Student: The target is a Sel1 repeat-containing protein from Brucellaceae.

Target sequence: MVQSQSLLQRDKPATQDRILLELGLKYAIGRDCEIDVVEAHKWLNIAAIRGNQKAARMRNQVAATMSKSELAAALRGARDWMNAH

Starting nanobody sequence: QVQLVETGGGLVQAGGSLRLSCVASGGNFIPLTMGWFRQAPGKERDFVAGIFAELGVTYYQDSVKGRFTISRDNAKNTVYLQMNSLKPEDTAVYYCKALAGSKGNPNQWFLVWGRGTLVTVSS

Structure prediction before any mutation:
């Protein structure tokens, strides 16, 4: 985790924003992983906070499928990631 | 009772084209994402292309970018995979997958896989 998150911090802002969106899409679509709505929401939310309006719309669509506990976990994960970076 | 049915597979020569269709039927559901995966003989199932159903955002495996196009017909709950410039390494069973929520029941979601359609690309 730290190594991947450190790599994201080292990229140019536009490249980092694209990587955040791609992580969210990866988990929402299931590319090379099982679908994980918590991870999908987390990464789409971070991208949305950084200004990606398309990510915000996708995050909201994912959120509509999530339980309260799943949503809480995703919000906690996004906050934790942003605080460490 | 949601079912995904793939059609459009078959035998084609290298350089040719095929269009796969995946029709969702049954129940009231709201698709969030839909995608195509493929499994070549002796290999694990691998991602090909995906689409965010309502927003139309698409995503492709690098090996198919520029050759394959995923699209969706909202009116028919159908997703397509247009496959151009086919190569023998594209030979596989192609599967459709959907992540969907129940209509009227937010915070519930489920996964559905189709049964697959065989694509064979000969030299």
């Amino acid at each position: 985790m730290v190594q991947s998150q450190s790599l994201l911090q080292r990229d140019k802002p536009a490249t980092q924003d694209r990587i955040l969106l791609e992580l969210g899409l990866k988990y929402a679509i299931g590319r090379d992983c099982e679908i994980d709505v918590v991870e999908a929401h987390k990464w789409l939310n971070i991208a949305a906070i950084r200004g990606n309006q398309k990510a915000a719309r996708m995050r909201n669509q994912v959120a509509a499928t999530m339980s309260k506990s799943e949503l809480a976990a995703a919000l906690r994960g996004a906050r934790d990631w942003m605080n460490a970076h | 009772q949601v079912q995904l049915v793939e059609t459009g597979g078959g035998l084609v020569q290298a350089g040719g084209s095929l269009r796969l269709s995946c029709v969702a039927s049954g129940g009231n559901f709201i698709p969030l994402t839909m995608g195509w995966f493929r499994q070549a003989p002796g290999k694990e199932r691998d991602f090909v292309a995906g689409i965010f159903a309502e927003l139309g955002v698409t995503y492709y495996q690098d090996s198919v970018k520029g050759r394959f196009t995923i699209s969706r017909d909202n009116a028919k709950n159908t997703v397509y995979l247009q496959m151009n410039s086919l190569k023998p390494e594209d030979t596989a069973v192609y599967y459709c997958k959907a992540l969907a929520g129940s209509k009227g029941n937010p915070n519930q979601w489920f996964l559905v896989w189709g049964r697959g359609t065989l694509v064979t690309v000969s030299s």

Tutor: All structures and binding effects here are computational predictions, not experimental measurements.

Student: Numbering sequentially along each chain, would W109H in CDR3 make the binder better?

Tutor: Probably, yes. Tryptophan rests against the target's V37 and T65. Histidine keeps the V37 contact and hydrogen-bonds to the T65 backbone through both its side chain and its own backbone, so a smaller, polar ring seems to suit this spot. The binder's L99 also reaches target V37, and its N107 forms a backbone hydrogen bond with target S67. W109H is carried forward.

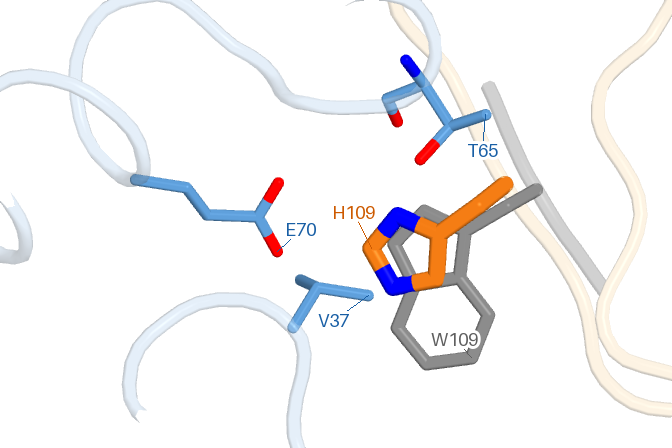
W109H beside target V37, T65 and E70, with the old side chain gray, the new one orange and target residues blue. Each close-up shows one of several predicted models, with close polar atoms joined by dashes; a bond that most other predictions lack is treated as absent in the text.

Student: Is F52M, in CDR2, harmful or helpful to the complex?

Tutor: Very harmful, the predictions say. Phenylalanine lies on a hydrophobic patch formed by the target's helical residues L25, A28 and M58. With methionine, no reliable binding arrangement emerges. It is also hydrophobic, but its flexible, unbranched chain may fill the space less well.

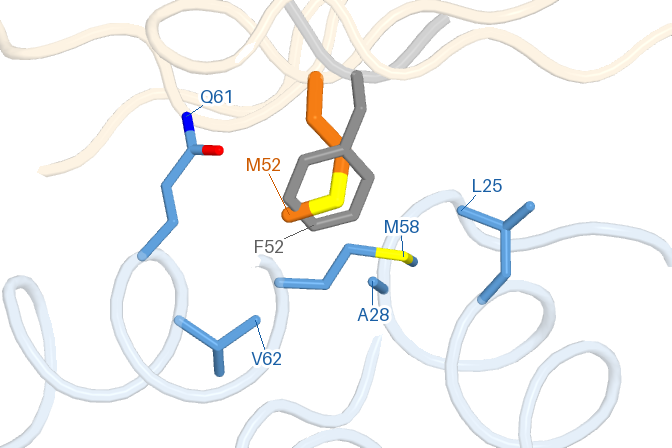
F52M with target L25, A28, M58, Q61 and V62.

Student: Does the M34V variant, in CDR1, represent an improvement in binding?

Tutor: Yes, a large predicted improvement. Neither residue touches the target consistently, so contacts don't explain it. Valine might alter the nanobody's internal packing and how it holds CDR1. M34V joins W109H in the best design so far.

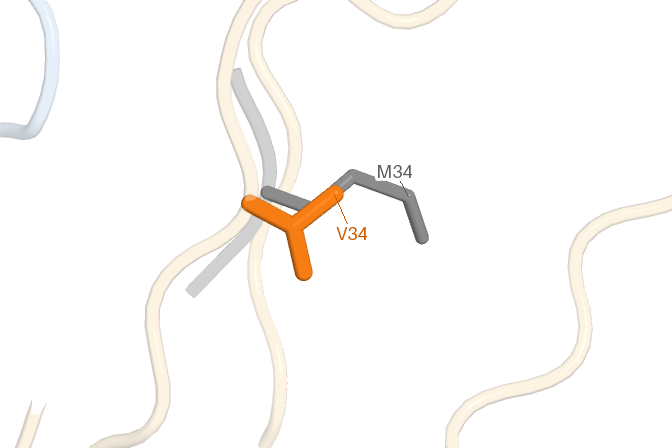
M34V, with no target residue close enough to be drawn.

Student: Would F52L and Y59Q together, both in CDR2, make the binder better?

Tutor: Probably not; it looks unchanged. In the best design so far, F52 touches target M58, Q61 and V62, of which leucine keeps only M58. Y59 lies against target R31 and hydrogen-bonds to it, whereas glutamine bonds to the backbone of target E22 and touches L25. Gains may offset losses, and neither change is kept.

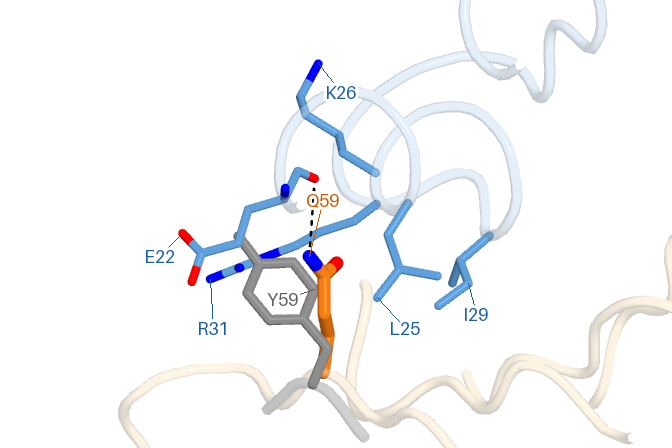
Y59Q with target E22, L25, K26, I29 and R31.

Student: Does N107V, in CDR3, help or harm the complex?

Tutor: It is predicted to harm it. Asparagine only brushes the target's stretch from A64 to S67. Valine settles against target T65, but the binder's neighboring Q108 loses its backbone hydrogen bond to that residue. A side chain that branches so near the backbone may restrict the loop's shape.

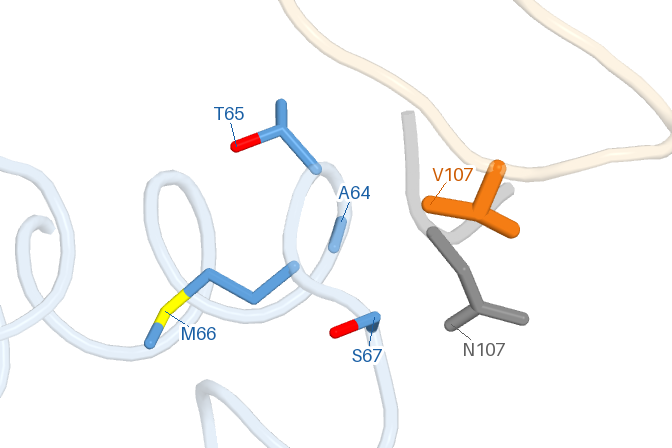
N107V with target A64, T65, M66 and S67.

Student: Does L55W, in CDR2, improve binding?

Tutor: No, it is a predicted regression. Leucine contacts both R57 and M58 on a target helix, while tryptophan retains only R57. The large, rigid ring may be unable to sit close to both.

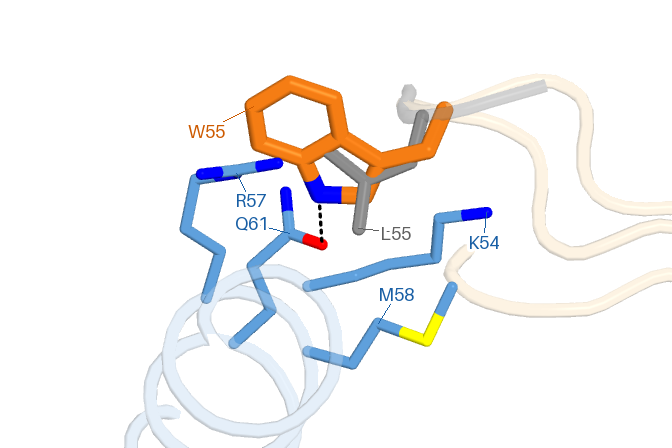
L55W with target K54, R57, M58 and Q61.

Student: Would E54N, next door, make the binder better?

Tutor: Probably not; it looks about the same. Glutamate and asparagine both just graze target Q61, which suggests that the negative charge contributes little in this design. The binder keeps E54.

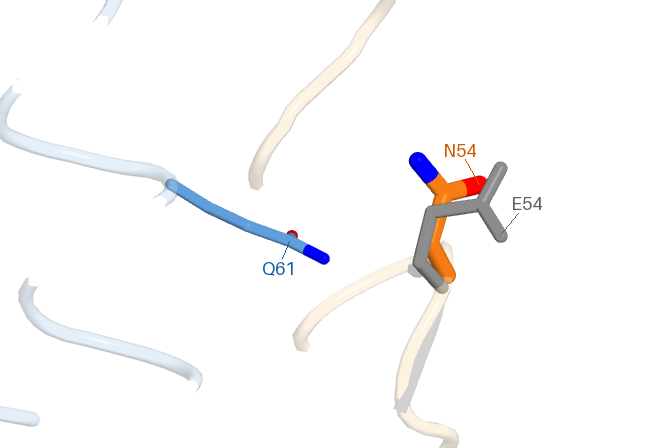
E54N beside target Q61.

Student: Is combining L32P in CDR1, G50I in CDR2, and K97R and L99P in CDR3 harmful or helpful?

Tutor: Very harmful, by prediction. Beforehand, L32 touches target Q61 and V62, G50 skims target I29, K97 meets target I35, and L99 covers target I35 and V37. Afterward, the binder cannot be placed with confidence. Proline constrains the backbone and removes a hydrogen-bond donor, so two of them could distort the loops, but no single change can be blamed.

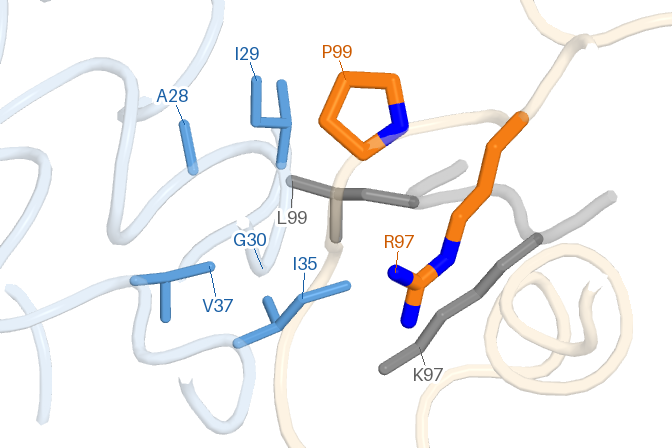
L99P and K97R with target A28, I29, G30, I35 and V37.

Student: Does L99W alone represent an improvement?

Tutor: No, a large computed regression. Tryptophan touches target I35 and V37 as leucine does, but the surrounding contacts shift. Binder F52 gains target A28, and binder K97 bonds to the backbone of target I29. Meanwhile, the binder loses F37's contact with target G30, H109's with target V37, and Q108's backbone bond to target T65. The extra bulk may push its neighbors out of place.

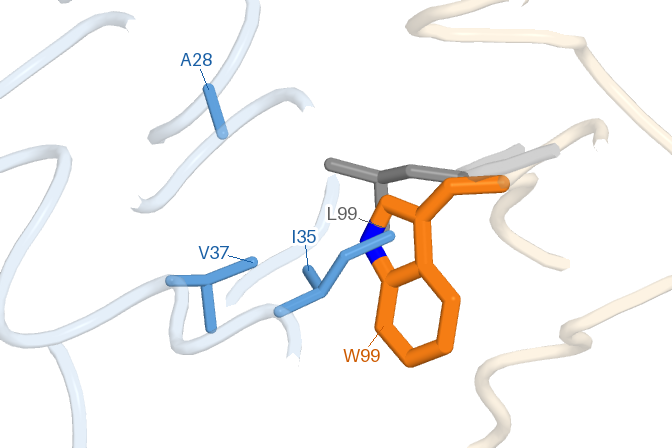
L99W with target A28, I35 and V37.

Student: Would Y59A, L99I, H109I and L111W together make the binder better?

Tutor: Probably not; it looks far worse. Y59 normally hydrogen-bonds to target R31, while the three CDR3 residues between them cover target I35 and V37 and bond to the T65 backbone. The variant yields no dependable complex. Removing two hydrogen-bonding side chains while reshaping a hydrophobic contact may be too much, though the effects cannot be separated.

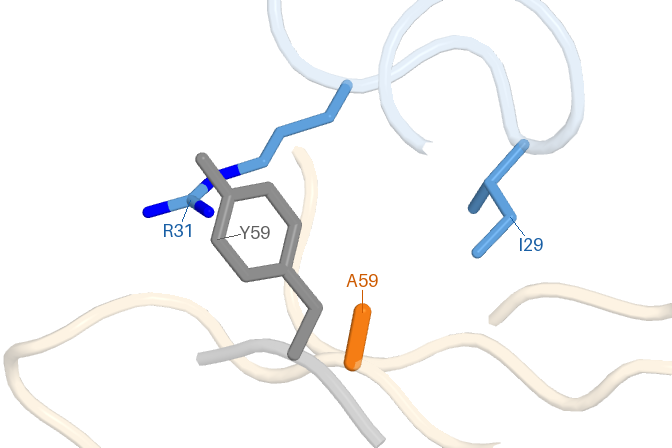
Y59A with target I29 and R31.

Student: Are T33V, G50S, V57I and N107Q, spread across all three CDRs, harmful or helpful?

Tutor: The set is predicted to be very harmful. At position 33, valine keeps target I29 but loses threonine's contact and hydrogen bond with target A28. At 57, isoleucine keeps target K54 and M58 but loses L25. Positions 50 and 107 still make only glancing contact.

Elsewhere, binder Y59 moves its hydrogen bond from target R31 to E22, and binder K97 gains one to the backbone of target I29. Framework residues F37 and F47 lose target G30 and I29, respectively. This suggests a broadly shifted fit with no clear culprit.

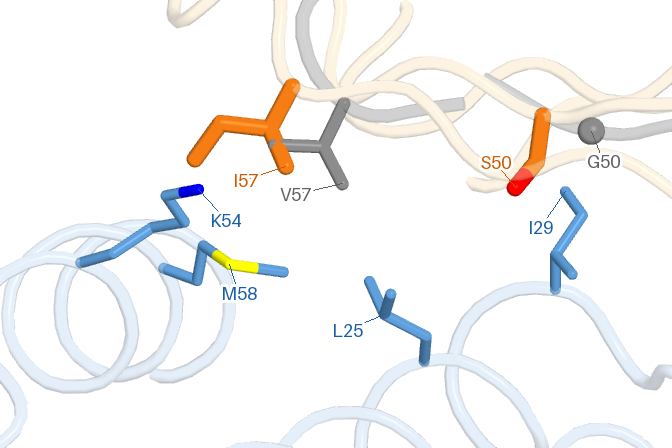
V57I and G50S with target L25, I29, K54 and M58.

Student: Does the L99Q variant bind better?

Tutor: No, it is expected to bind far worse. Leucine sits against target I35 and V37, and with glutamine no convincing complex is found. A polar amide is probably a poor partner for those hydrocarbon side chains. Taken with L99W, this suggests that the site needs both hydrophobicity and moderate size.

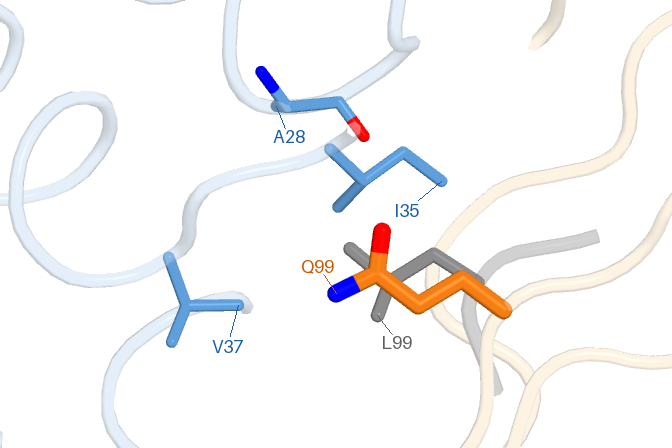
L99Q with target A28, I35 and V37.

Student: Would T33S, F52L, L55P and G101Y make a better binder?

Tutor: Probably not; it looks worse. Serine keeps the hydrogen bond to target A28 and the contact with I29, but no longer nestles against A28. Leucine at 52 keeps target M58 and trades Q61 and V62 for L25 and I29. Proline at 55 gives up target R57 and M58.

There are gains: tyrosine at 101 leans on target T65, which glycine hardly reaches, and binder E54 touches target K54 and forms a salt bridge with target R57. These apparently fail to make up for the losses.

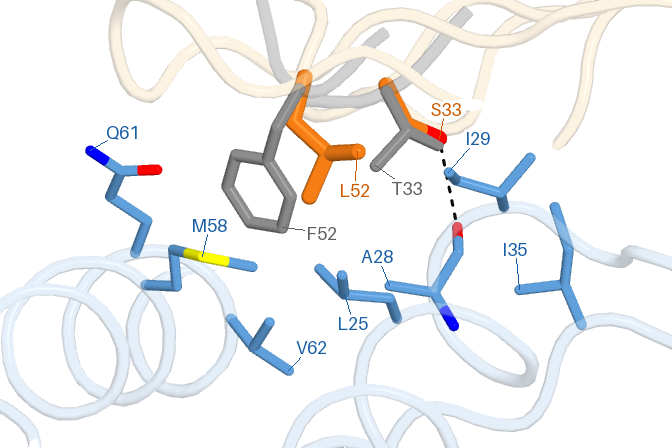
F52L and T33S with target L25, A28, I29, I35, M58, Q61 and V62.

Student: Is the set L55E, P106R, N107G and H109R harmful or helpful?

Tutor: Helpful, according to the predictions. Glutamate at 55 preserves leucine's contacts with target R57 and M58 and adds a hydrogen bond to Q61. Positions 106 and 107 previously only skim the surface; now arginine rests on target A64 and glycine pairs with its backbone. Arginine at 109 keeps histidine's contact with target V37 and its bond to the T65 backbone, lies against T65, and forms a salt bridge with target E70.

The binder loses V57's contact with target K54, L99's with target V37, and Q108's backbone bond to target T65. The new polar contacts plausibly outweigh this, although no change earns the credit alone. All four are carried forward.

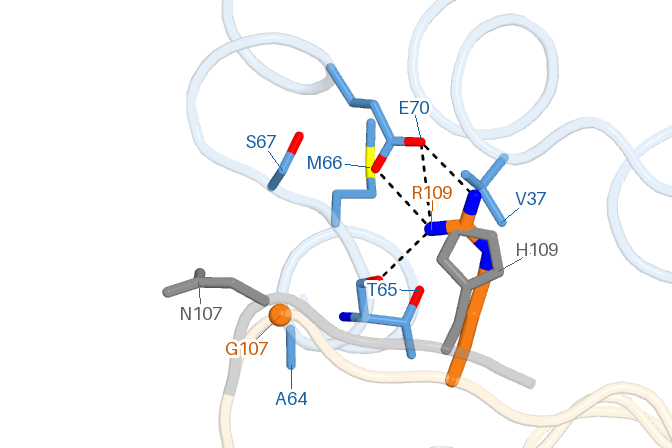
H109R and N107G with target V37, A64, T65, M66, S67 and E70.

Student: Does a design with G35H, G50F, F52G and R106L improve on that?

Tutor: No, it is a large predicted regression. In the best design so far, the binder's G35 and G50 lie just within reach of target I29, F52 spans target L25, M58, Q61 and V62, and R106 touches target A64. The variant has no trustworthy placement. Rings replacing the glycines may crowd the interface, while F52G removes a broad hydrophobic contact.

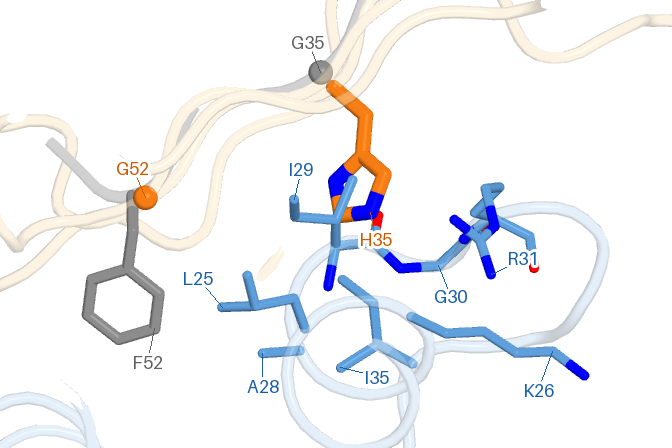
F52G and G35H, laid onto the earlier design's pose, with target L25, K26, A28, I29, G30, R31 and I35.

Student: Would Q108V, in CDR3, make the binder better?

Tutor: Probably not; it looks worse. Glutamine lightly touches target A64 and T65, and valine grazes only T65. Binder G107 switches its backbone bond from target A64 to T65, R106 gains bonds to the target backbone at A63 and M66, and K97 loses target I35. The loop seems to shift, but these mixed contacts don't clearly explain the decline.

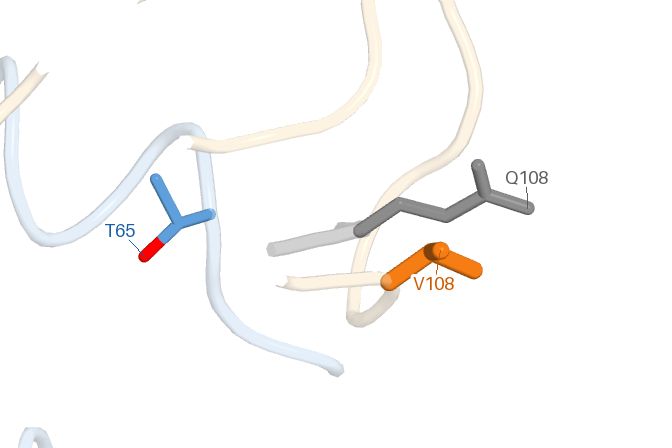
Q108V beside target T65.

Student: Are T33A and L111I together harmful or helpful?

Tutor: Helpful, as modelled. Alanine stays against target A28 but gives up threonine's hydrogen bond there and its contact with I29, so that bond appears dispensable. Isoleucine at 111 meets target I35, as leucine does. Binder E55 and V57 now reach target K54, and L99 regains target V37. The pair may let the surfaces settle together better, and both changes are kept.

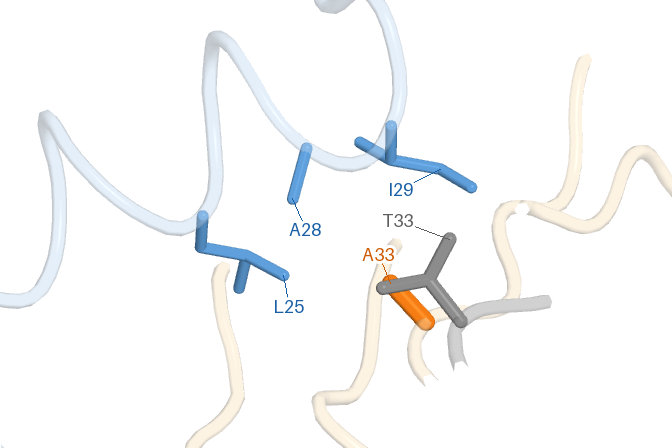
T33A with target L25, A28 and I29.

Student: Does combining A53V, G101A, Q108S and F110L improve binding?

Tutor: No; predicted binding is neither better nor worse. Before and after, positions 53 and 110 have no lasting target contact, while 101 and 108 only brush the target around T65. Binder F52 exchanges target Q61 for L44. These peripheral positions seem to tolerate the changes, which are not kept.

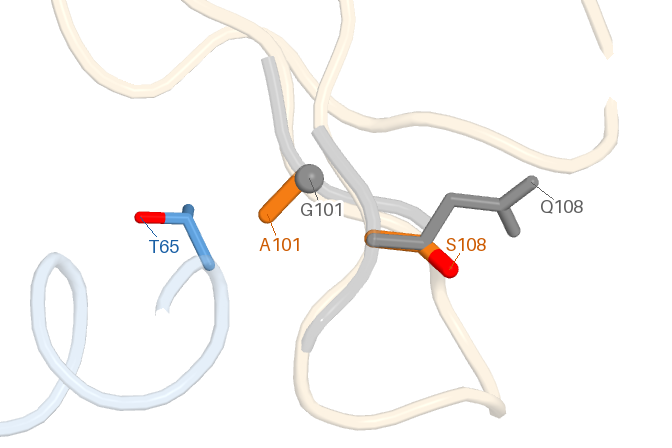
Q108S and G101A beside target T65.

Student: Which design is best overall?

Tutor: The one carrying T33A, M34V, L55E, P106R, N107G, W109R and L111I. It is predicted to be far better than the start, with a confidently modelled interface.

Final sequence: QVQLVETGGGLVQAGGSLRLSCVASGGNFIPLAVGWFRQAPGKERDFVAGIFAEEGVTYYQDSVKGRFTISRDNAKNTVYLQMNSLKPEDTAVYYCKALAGSKGNRGQRFIVWGRGTLVTVSS

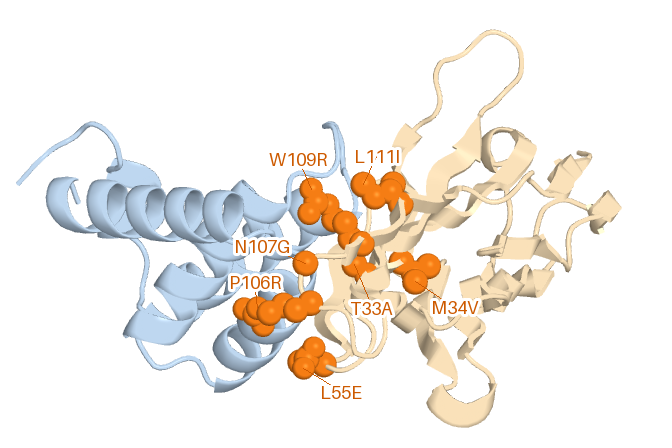
The whole final complex, with the target pale blue, the binder pale orange and side chains that differ from the start as orange spheres.

Student: What does this target want from a binder?

Tutor: The predictions favor two hydrophobic anchors: F52 against the target's L25, M58 and V62, and L99 against its A28, I35 and V37, with K97 and I111 also covering target I35. Binder F47 and Y59 flank target R31, and V57 rests on target K54 and M58.

Around these, they favor long side chains that pack and also make polar bonds, with glutamate at 55 reaching target Q61 and arginine at 109 reaching target T65 and E70. Small residues suit 33 and 107, although all four of these choices come from combined changes. Valine at 34 is favored on its own, despite lacking steady target contact.

They disfavor methionine at 52, tryptophan at 55, valine at 107 or 108, and a much bulkier or polar residue at 99. Designs that add loop prolines or put large side chains at binder positions 35 and 50 also fare poorly, though other changes may share the blame.